Engineer: The surface in question is a largely hydrophobic helical face, with adjoining loops and strands, on a DUF4274 domain-containing protein from Bacillaceae. An 82-residue minibinder covers it.

The target is: MKHTTKRIIEKFPMLEEKILAHESGLSAEEAIQSLDCIEQTFLKLAWFFENPNHANFDLTSLYKNLEDDWLEWALELITLYFRQDTYLIKKPSFSIIKENDSNYLNQSQFANYLTEHGLKYDRAKVKNYYDRGIIPEADLIISNTKYWSIESVQAYCEKEKGKL

The starting binder is: QSHEIMALAKFIAQLLKFYKKSKKDGKKLMKKLLKRLVKIILLLDKEQVEEVVKAVKEELKEEGAEDLFEVFAEVFEEVLNQ

The two are predicted to dock like this:
Amino acid sequence: MKHTTKRIIEKFPMLEEKILAHESGLSAEEAIQSLDCIEQTFLKLAWFFENPNHANFDLTSLYKNLEDDWLEWALELITLYFRQDTYLIKKPSFSIIKENDSNYLNQSQFANYLTEHGLKYDRAKVKNYYDRGIIPEADLIISNTKYWSIESVQAYCEKEKGKL
Amino acid sequence: QSHEIMALAKFIAQLLKFYKKSKKDGKKLMKKLLKRLVKIILLLDKEQVEEVVKAVKEELKEEGAEDLFEVFAEVFEEVLNQ
Repeated sequence: MKHTTKRIIEKFPMLEEKILAHESGLSAEEAIQSLDCIEQTFLKLAWFFENPNHANFDLTSLYKNLEDDWLEWALELITLYFRQDTYLIKKPSFSIIKENDSNYLNQSQFANYLTEHGLKYDRAKVKNYYDRGIIPEADLIISNTKYWSIESVQAYCEKEKGKL
Repeated sequence: QSHEIMALAKFIAQLLKFYKKSKKDGKKLMKKLLKRLVKIILLLDKEQVEEVVKAVKEELKEEGAEDLFEVFAEVFEEVLNQ
């Protein structure tokens, strides 16, 4: 059972039976009949957390059925699910580790990094050297914007500093 | 795993659709969740980030909503420029 599902059951203990019975073939219509709209929303969210490939969660339910603190808590659970209940992050963590830290730099940030570390680079030089194949290929391109991982930028920076 | 990447991508595609169709308060909340999910994506290794980004674009294409990928890219830029 996922951490997020346990959090839902703590808040709505009557849902545990319905969550467990869903694997045994209890229909969605039967499961929700005795529940108010808030409880139904969190039951459907728990079904998504337990089986995301087979339970399509309708985000309309969050917006229409939940207000204020309930909606914020649902958004926190969804965030927690992807951080902790999946294998996407190799080191699961309960803390907000480096959420404000960027693991990727755009072209301007790349130039700033190099300049701050003692190289004479501006944005135009980064672009020129990229076009010439001197700077490594971007690690990500999203809608024509280039990004480099901090590791790629650091490795390039150290290589170039060795030439000085 | 690839199925977890697809789950995240499908969720983001749905979120982008609601963001574009929502009124002011709903749009604010959906953008807040989009930013939180982009921050999670930025913690992944390069191969997984590329796979998520590709899956989001493909999911939007299947739904006839490829234009919403620009909204996703804008959120990416906003998170990176914080």

Analyst: Binder helices 1 and 2 lie against the target's Leu59, Leu75 and Phe82, while helices 3 and 4 cover its strands around Ile142. The structures and binding effects are all computed, so they are plausible estimates rather than measurements.

Engineer: Is the binder mutation L33F a gain or a loss for binding?

Analyst: A predicted gain. In helix 2, Leu33 touches the target's Leu75 and Ile78. Phe33 gives up Ile78 but spans Glu72, Leu75, Glu76 and Thr79. Broader coverage of that target helix probably helps, even though binder Arg36 loses its salt bridge to Glu72. This mutant becomes the parent sequence.

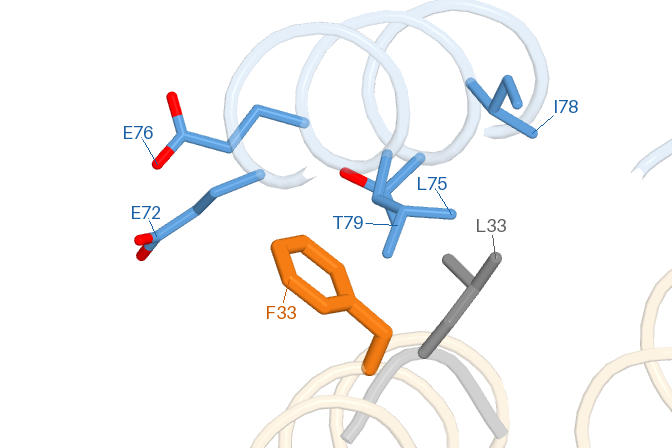
L33F, with the old side chain gray, the new one orange, and target Glu72, Leu75, Glu76, Ile78 and Thr79 blue. Here and below, any dashes link polar atoms that lie close in one sampled model; a bond that most other predictions lack is treated as absent in the text.

Engineer: True or false: D45S costs some binding.

Analyst: False; binding is predicted to hold. The binder's loop residue Asp45 pairs with target Lys90, whereas serine finds no lasting partner. That salt bridge appears dispensable, but with nothing gained, Asp45 stays.

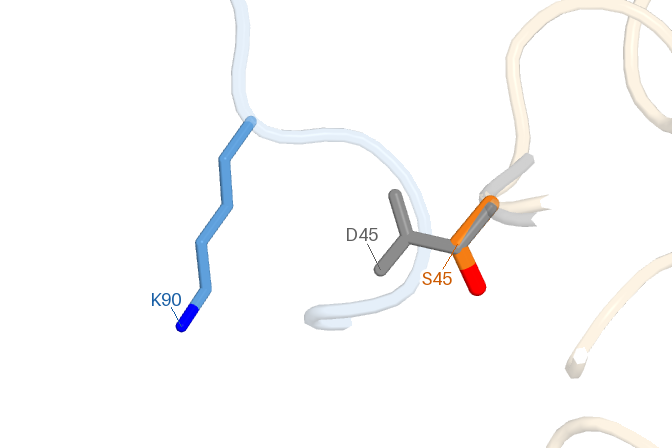
D45S beside target Lys90.

Engineer: If L80F were built, would it beat the parent sequence?

Analyst: Probably not; they are modelled as even. In helix 4, Leu80 rests on target Tyr147, and phenylalanine also reaches Tyr104, Leu105, Asn106 and Gln109. Binder Glu77 loses its hydrogen bond to Asn106, perhaps offsetting the extra packing. Leu80 stays.

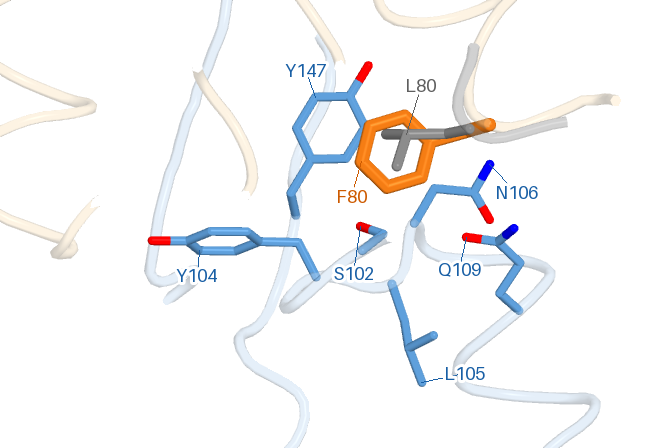
L80F among target Tyr104, Leu105, Asn106, Gln109 and Tyr147.

Engineer: Is K10N/L43Q a stronger or a weaker candidate?

Analyst: Stronger, by prediction. In helix 1, Asn10 meets target Asn56, where Lys10 has no consistent contact. In helix 2, Gln43 keeps leucine's contact with target Ile89, hydrogen-bonds to the backbone of Asp101, and bonds through its own backbone to Asn103. A polar amide plausibly suits that target loop, though neither mutation can be credited alone. Both enter the parent sequence.

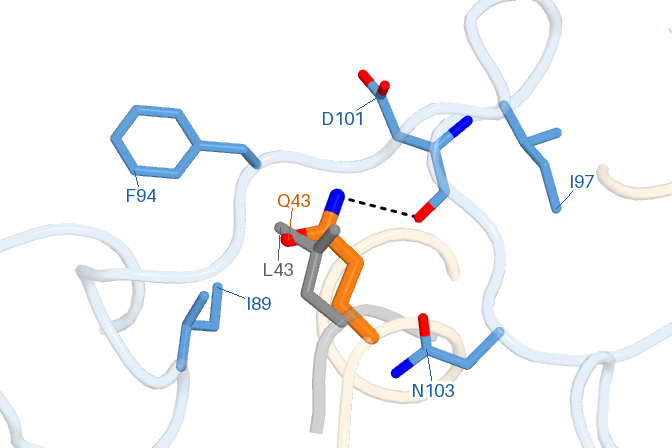
L43Q with target Ile89, Asp101 and Asn103.

Engineer: What's the binding outcome of L42F?

Analyst: No meaningful shift is predicted. Near the end of helix 2, either residue lies against target Tyr104 and bonds backbone to backbone with Asn103. That bond needs no particular side chain, which may explain the tolerance. Leu42 stays.

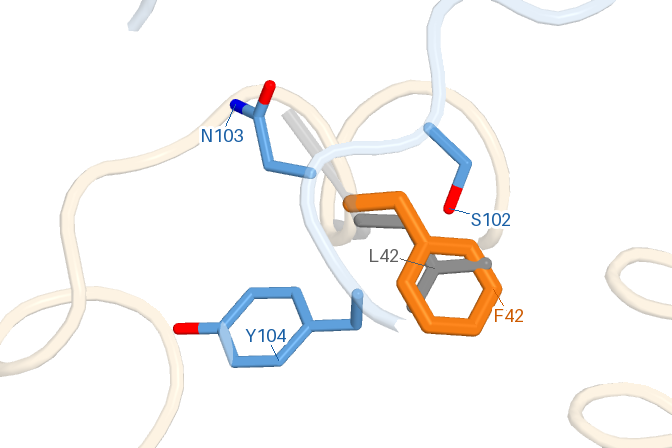
L42F beside target Ser102, Asn103 and Tyr104.

Engineer: Do you see L15M as a gain or a loss?

Analyst: Neither; the prediction is a wash. Leucine and methionine in helix 1 both touch target Leu59, apparently doing the same hydrophobic job. The parent sequence keeps Leu15.

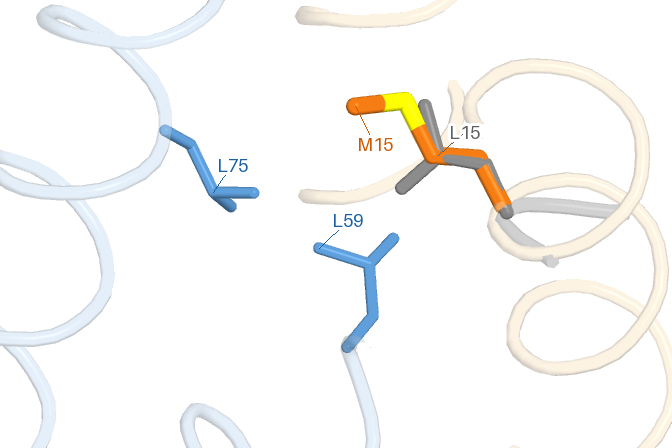
L15M near target Leu59 and Leu75.

Engineer: True or false: E4T/F76Q gives up some binding.

Analyst: False; binding is expected to be retained. In helix 1, Thr4 keeps glutamate's contacts with target Thr86 and Leu88 and adds Phe82. In helix 4, Gln76 touches target Ile142 as phenylalanine does, and adds Tyr147. The additions bring no evident benefit, and neither mutation is kept.

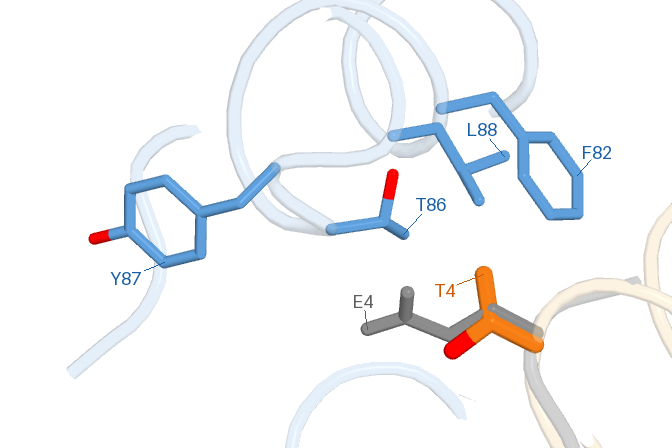
E4T with target Phe82, Thr86, Tyr87 and Leu88.

Engineer: Would a Q14L mutant outdo the parent sequence?

Analyst: Probably not; it is predicted to fall short. Gln14 in helix 1 hydrogen-bonds to the target backbone at Phe57 and Leu59. Leucine touches Leu59 and Thr60, but its side chain cannot make those bonds, which likely explains the loss. Binder Leu15 also loses contact with Leu59. Gln14 stays.

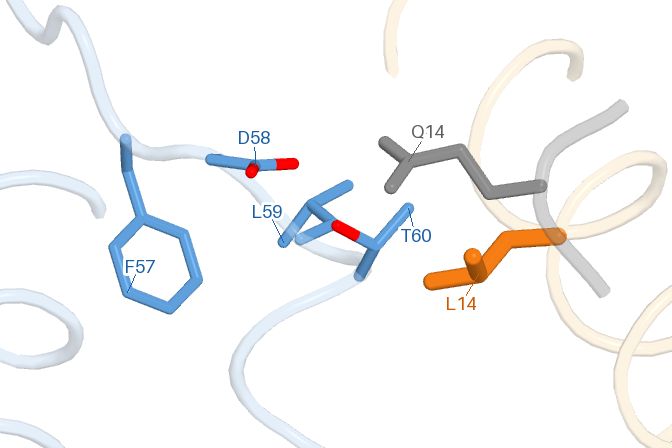
Q14L against target Phe57, Asp58, Leu59 and Thr60.

Engineer: Does E4P/Q48D make a stronger or a weaker candidate?

Analyst: Neither; it is modelled as equivalent. Pro4, near the start of helix 1, preserves the contacts with target Thr86 and Leu88. In helix 3, Gln48 only grazes Leu88, while Asp48 forms a salt bridge with target Lys90. Lost hydrogen bonds from the binder backbone to target Asn103 and Tyr104 may cancel that. Neither mutation is adopted.

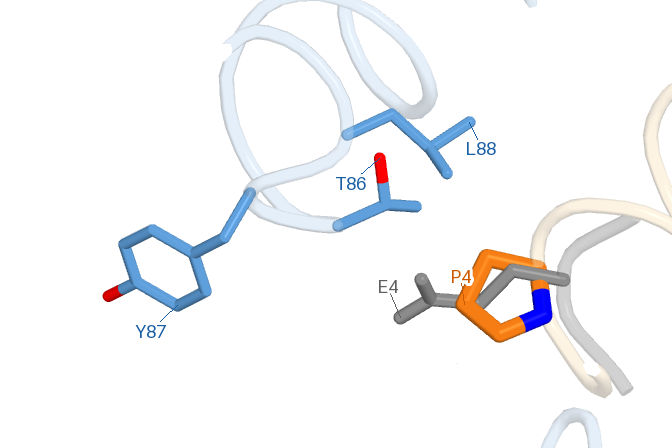
E4P beside target Thr86, Tyr87 and Leu88.

Engineer: What does L42Q/A73N do to binding?

Analyst: Nothing appreciable, by prediction. Binder Gln42 keeps the backbone bond to target Asn103 but loses leucine's packing against Tyr104. In helix 4, Ala73 hardly reaches the target, whereas Asn73 touches its Ile142 and Ser143 and hydrogen-bonds to Thr145 and Tyr147. The effects may cancel, or both may be small. The parent sequence stands.

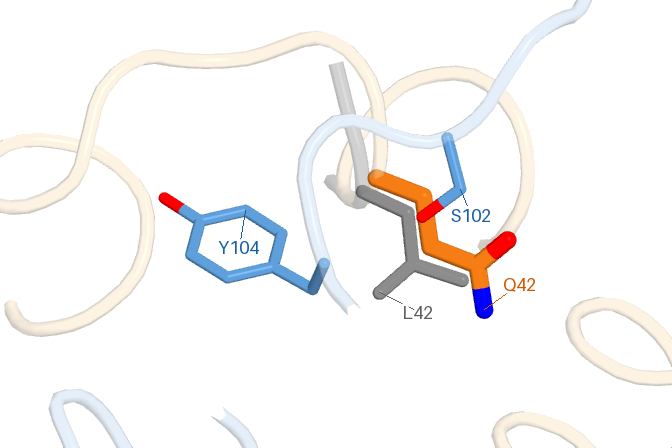
L42Q with target Ser102 and Tyr104.

Engineer: Is R36E a gain or a loss?

Analyst: Seemingly neither, as computed. In helix 2, Arg36 leans on target Thr79, while Glu36 pairs with target Arg83. The charges match, but binder backbone bonds to target Asn103 and Tyr104 disappear, possibly erasing any advantage. Arg36 stays.

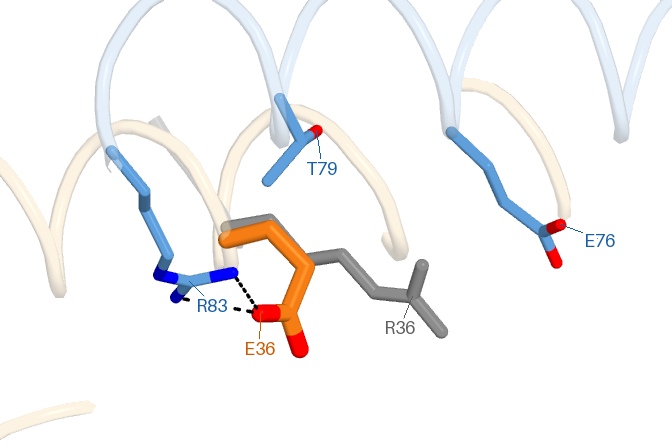
R36E near target Glu76, Thr79 and Arg83.

Engineer: True or false: L44M costs the binder some of its hold.

Analyst: False; it is predicted to gain binding. In the loop after helix 2, both residues touch target Leu88 and bond through their backbone to Tyr104, so their own contacts don't explain it. Neighbouring binder Gln43 gains a backbone-to-backbone bond with target Lys90, suggesting that flexible methionine lets the loop settle better. Met44 joins the parent sequence.

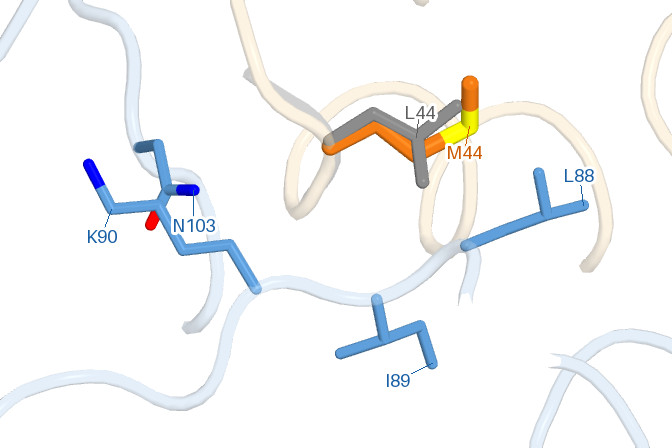
L44M with target Leu88, Ile89, Lys90 and Asn103.

Engineer: Assuming K32D/E77Y were built, would it beat the parent sequence?

Analyst: Probably not; weaker binding is predicted. Lys32 in helix 2 forms a salt bridge with target Glu72, which Asp32 loses while bringing a like charge. Glu77 in helix 4 touches target Thr145 and hydrogen-bonds to Tyr147, whereas Tyr77 merely brushes Asn106 and Tyr147. Either loss could be responsible, and both mutations are dropped.

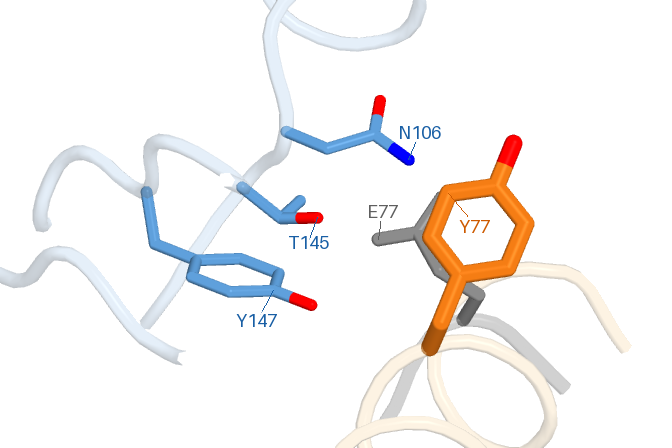
E77Y near target Asn106, Thr145 and Tyr147.

Engineer: Would F18L/L37Y be stronger or weaker?

Analyst: Weaker, the prediction suggests. Phe18 in helix 1 covers target Leu59, Thr60 and Tyr63, and the smaller leucine misses Thr60. In helix 2, Tyr37 touches target Thr79 just as Leu37 does, but nearby binder Ile40 loses target Phe82. Reduced coverage, added bulk or both could be the cause. Neither mutation is kept.

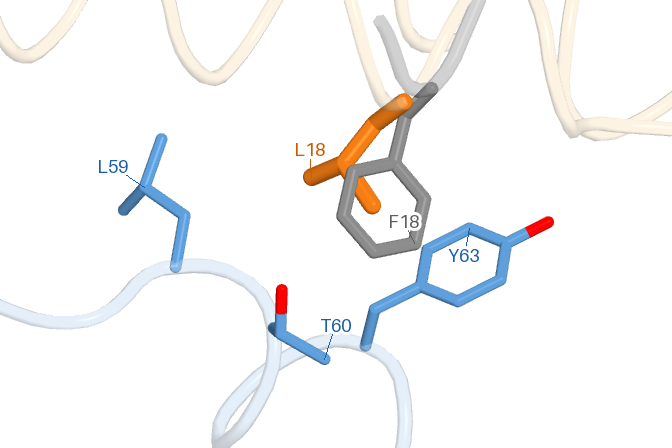
F18L against target Leu59, Thr60 and Tyr63.

Engineer: What's the outcome for F33I/N81H?

Analyst: No meaningful shift in computed binding. Binder Ile33 keeps target Leu75 and Glu76, trading Glu72 for Thr79. In helix 4, His81 loses asparagine's hydrogen bond to target Asn106. Reaching along the target helix may matter more at position 33 than having a ring, although the paired mutation clouds that inference. The parent sequence is unchanged.

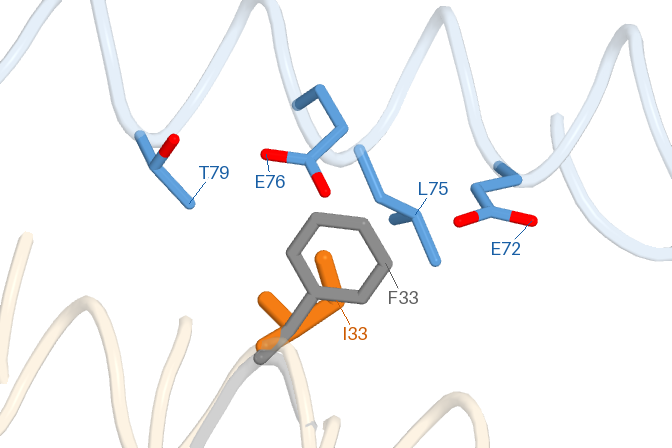
F33I with target Glu72, Leu75, Glu76 and Thr79.

Engineer: Which design is best overall?

Analyst: The K10N/L33F/L43Q/L44M mutant, which is predicted to bind far better than the start and has a confidently modelled interface.

Its sequence is: QSHEIMALANFIAQLLKFYKKSKKDGKKLMKKFLKRLVKIILQMDKEQVEEVVKAVKEELKEEGAEDLFEVFAEVFEEVLNQ

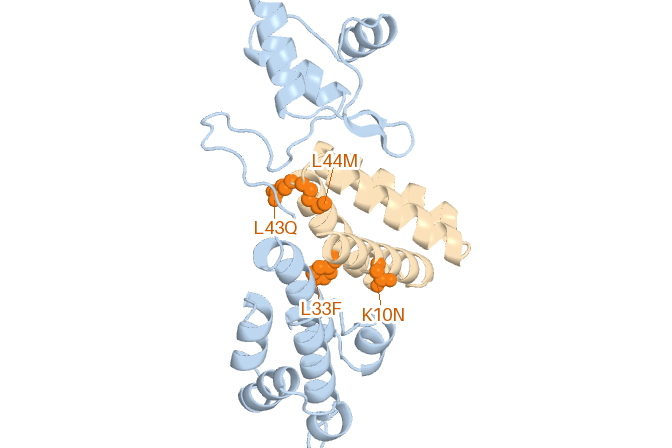
The final complex, with the target pale blue, the binder pale orange and the side chains changed by K10N/L33F/L43Q/L44M as orange spheres.

Engineer: So what does this target want from a binder?

Analyst: On its helical face, the predictions favor hydrophobic side chains at binder positions 11, 15, 18, 29, 33 and 40, with phenylalanine, or perhaps isoleucine, at 33. Around them, binder Gln14 bonds to the target backbone and Lys32 supplies a positive charge opposite target Glu72.

Along the target's loops, they favor backbone hydrogen bonds from binder residues 42 to 46, with Met44 and Gln43, the latter seen only together with Asn10. Over its strands, binder Val49, Val53 and Leu80 provide packing, while Glu77 bonds to target Tyr147. Binder positions 4, 42 and 45 appear tolerant.

The predictions argue against replacing the amide at 14 with leucine, and against the pairs K32D/E77Y and F18L/L37Y. They also show no reward for a new salt bridge that comes at the expense of backbone hydrogen bonds.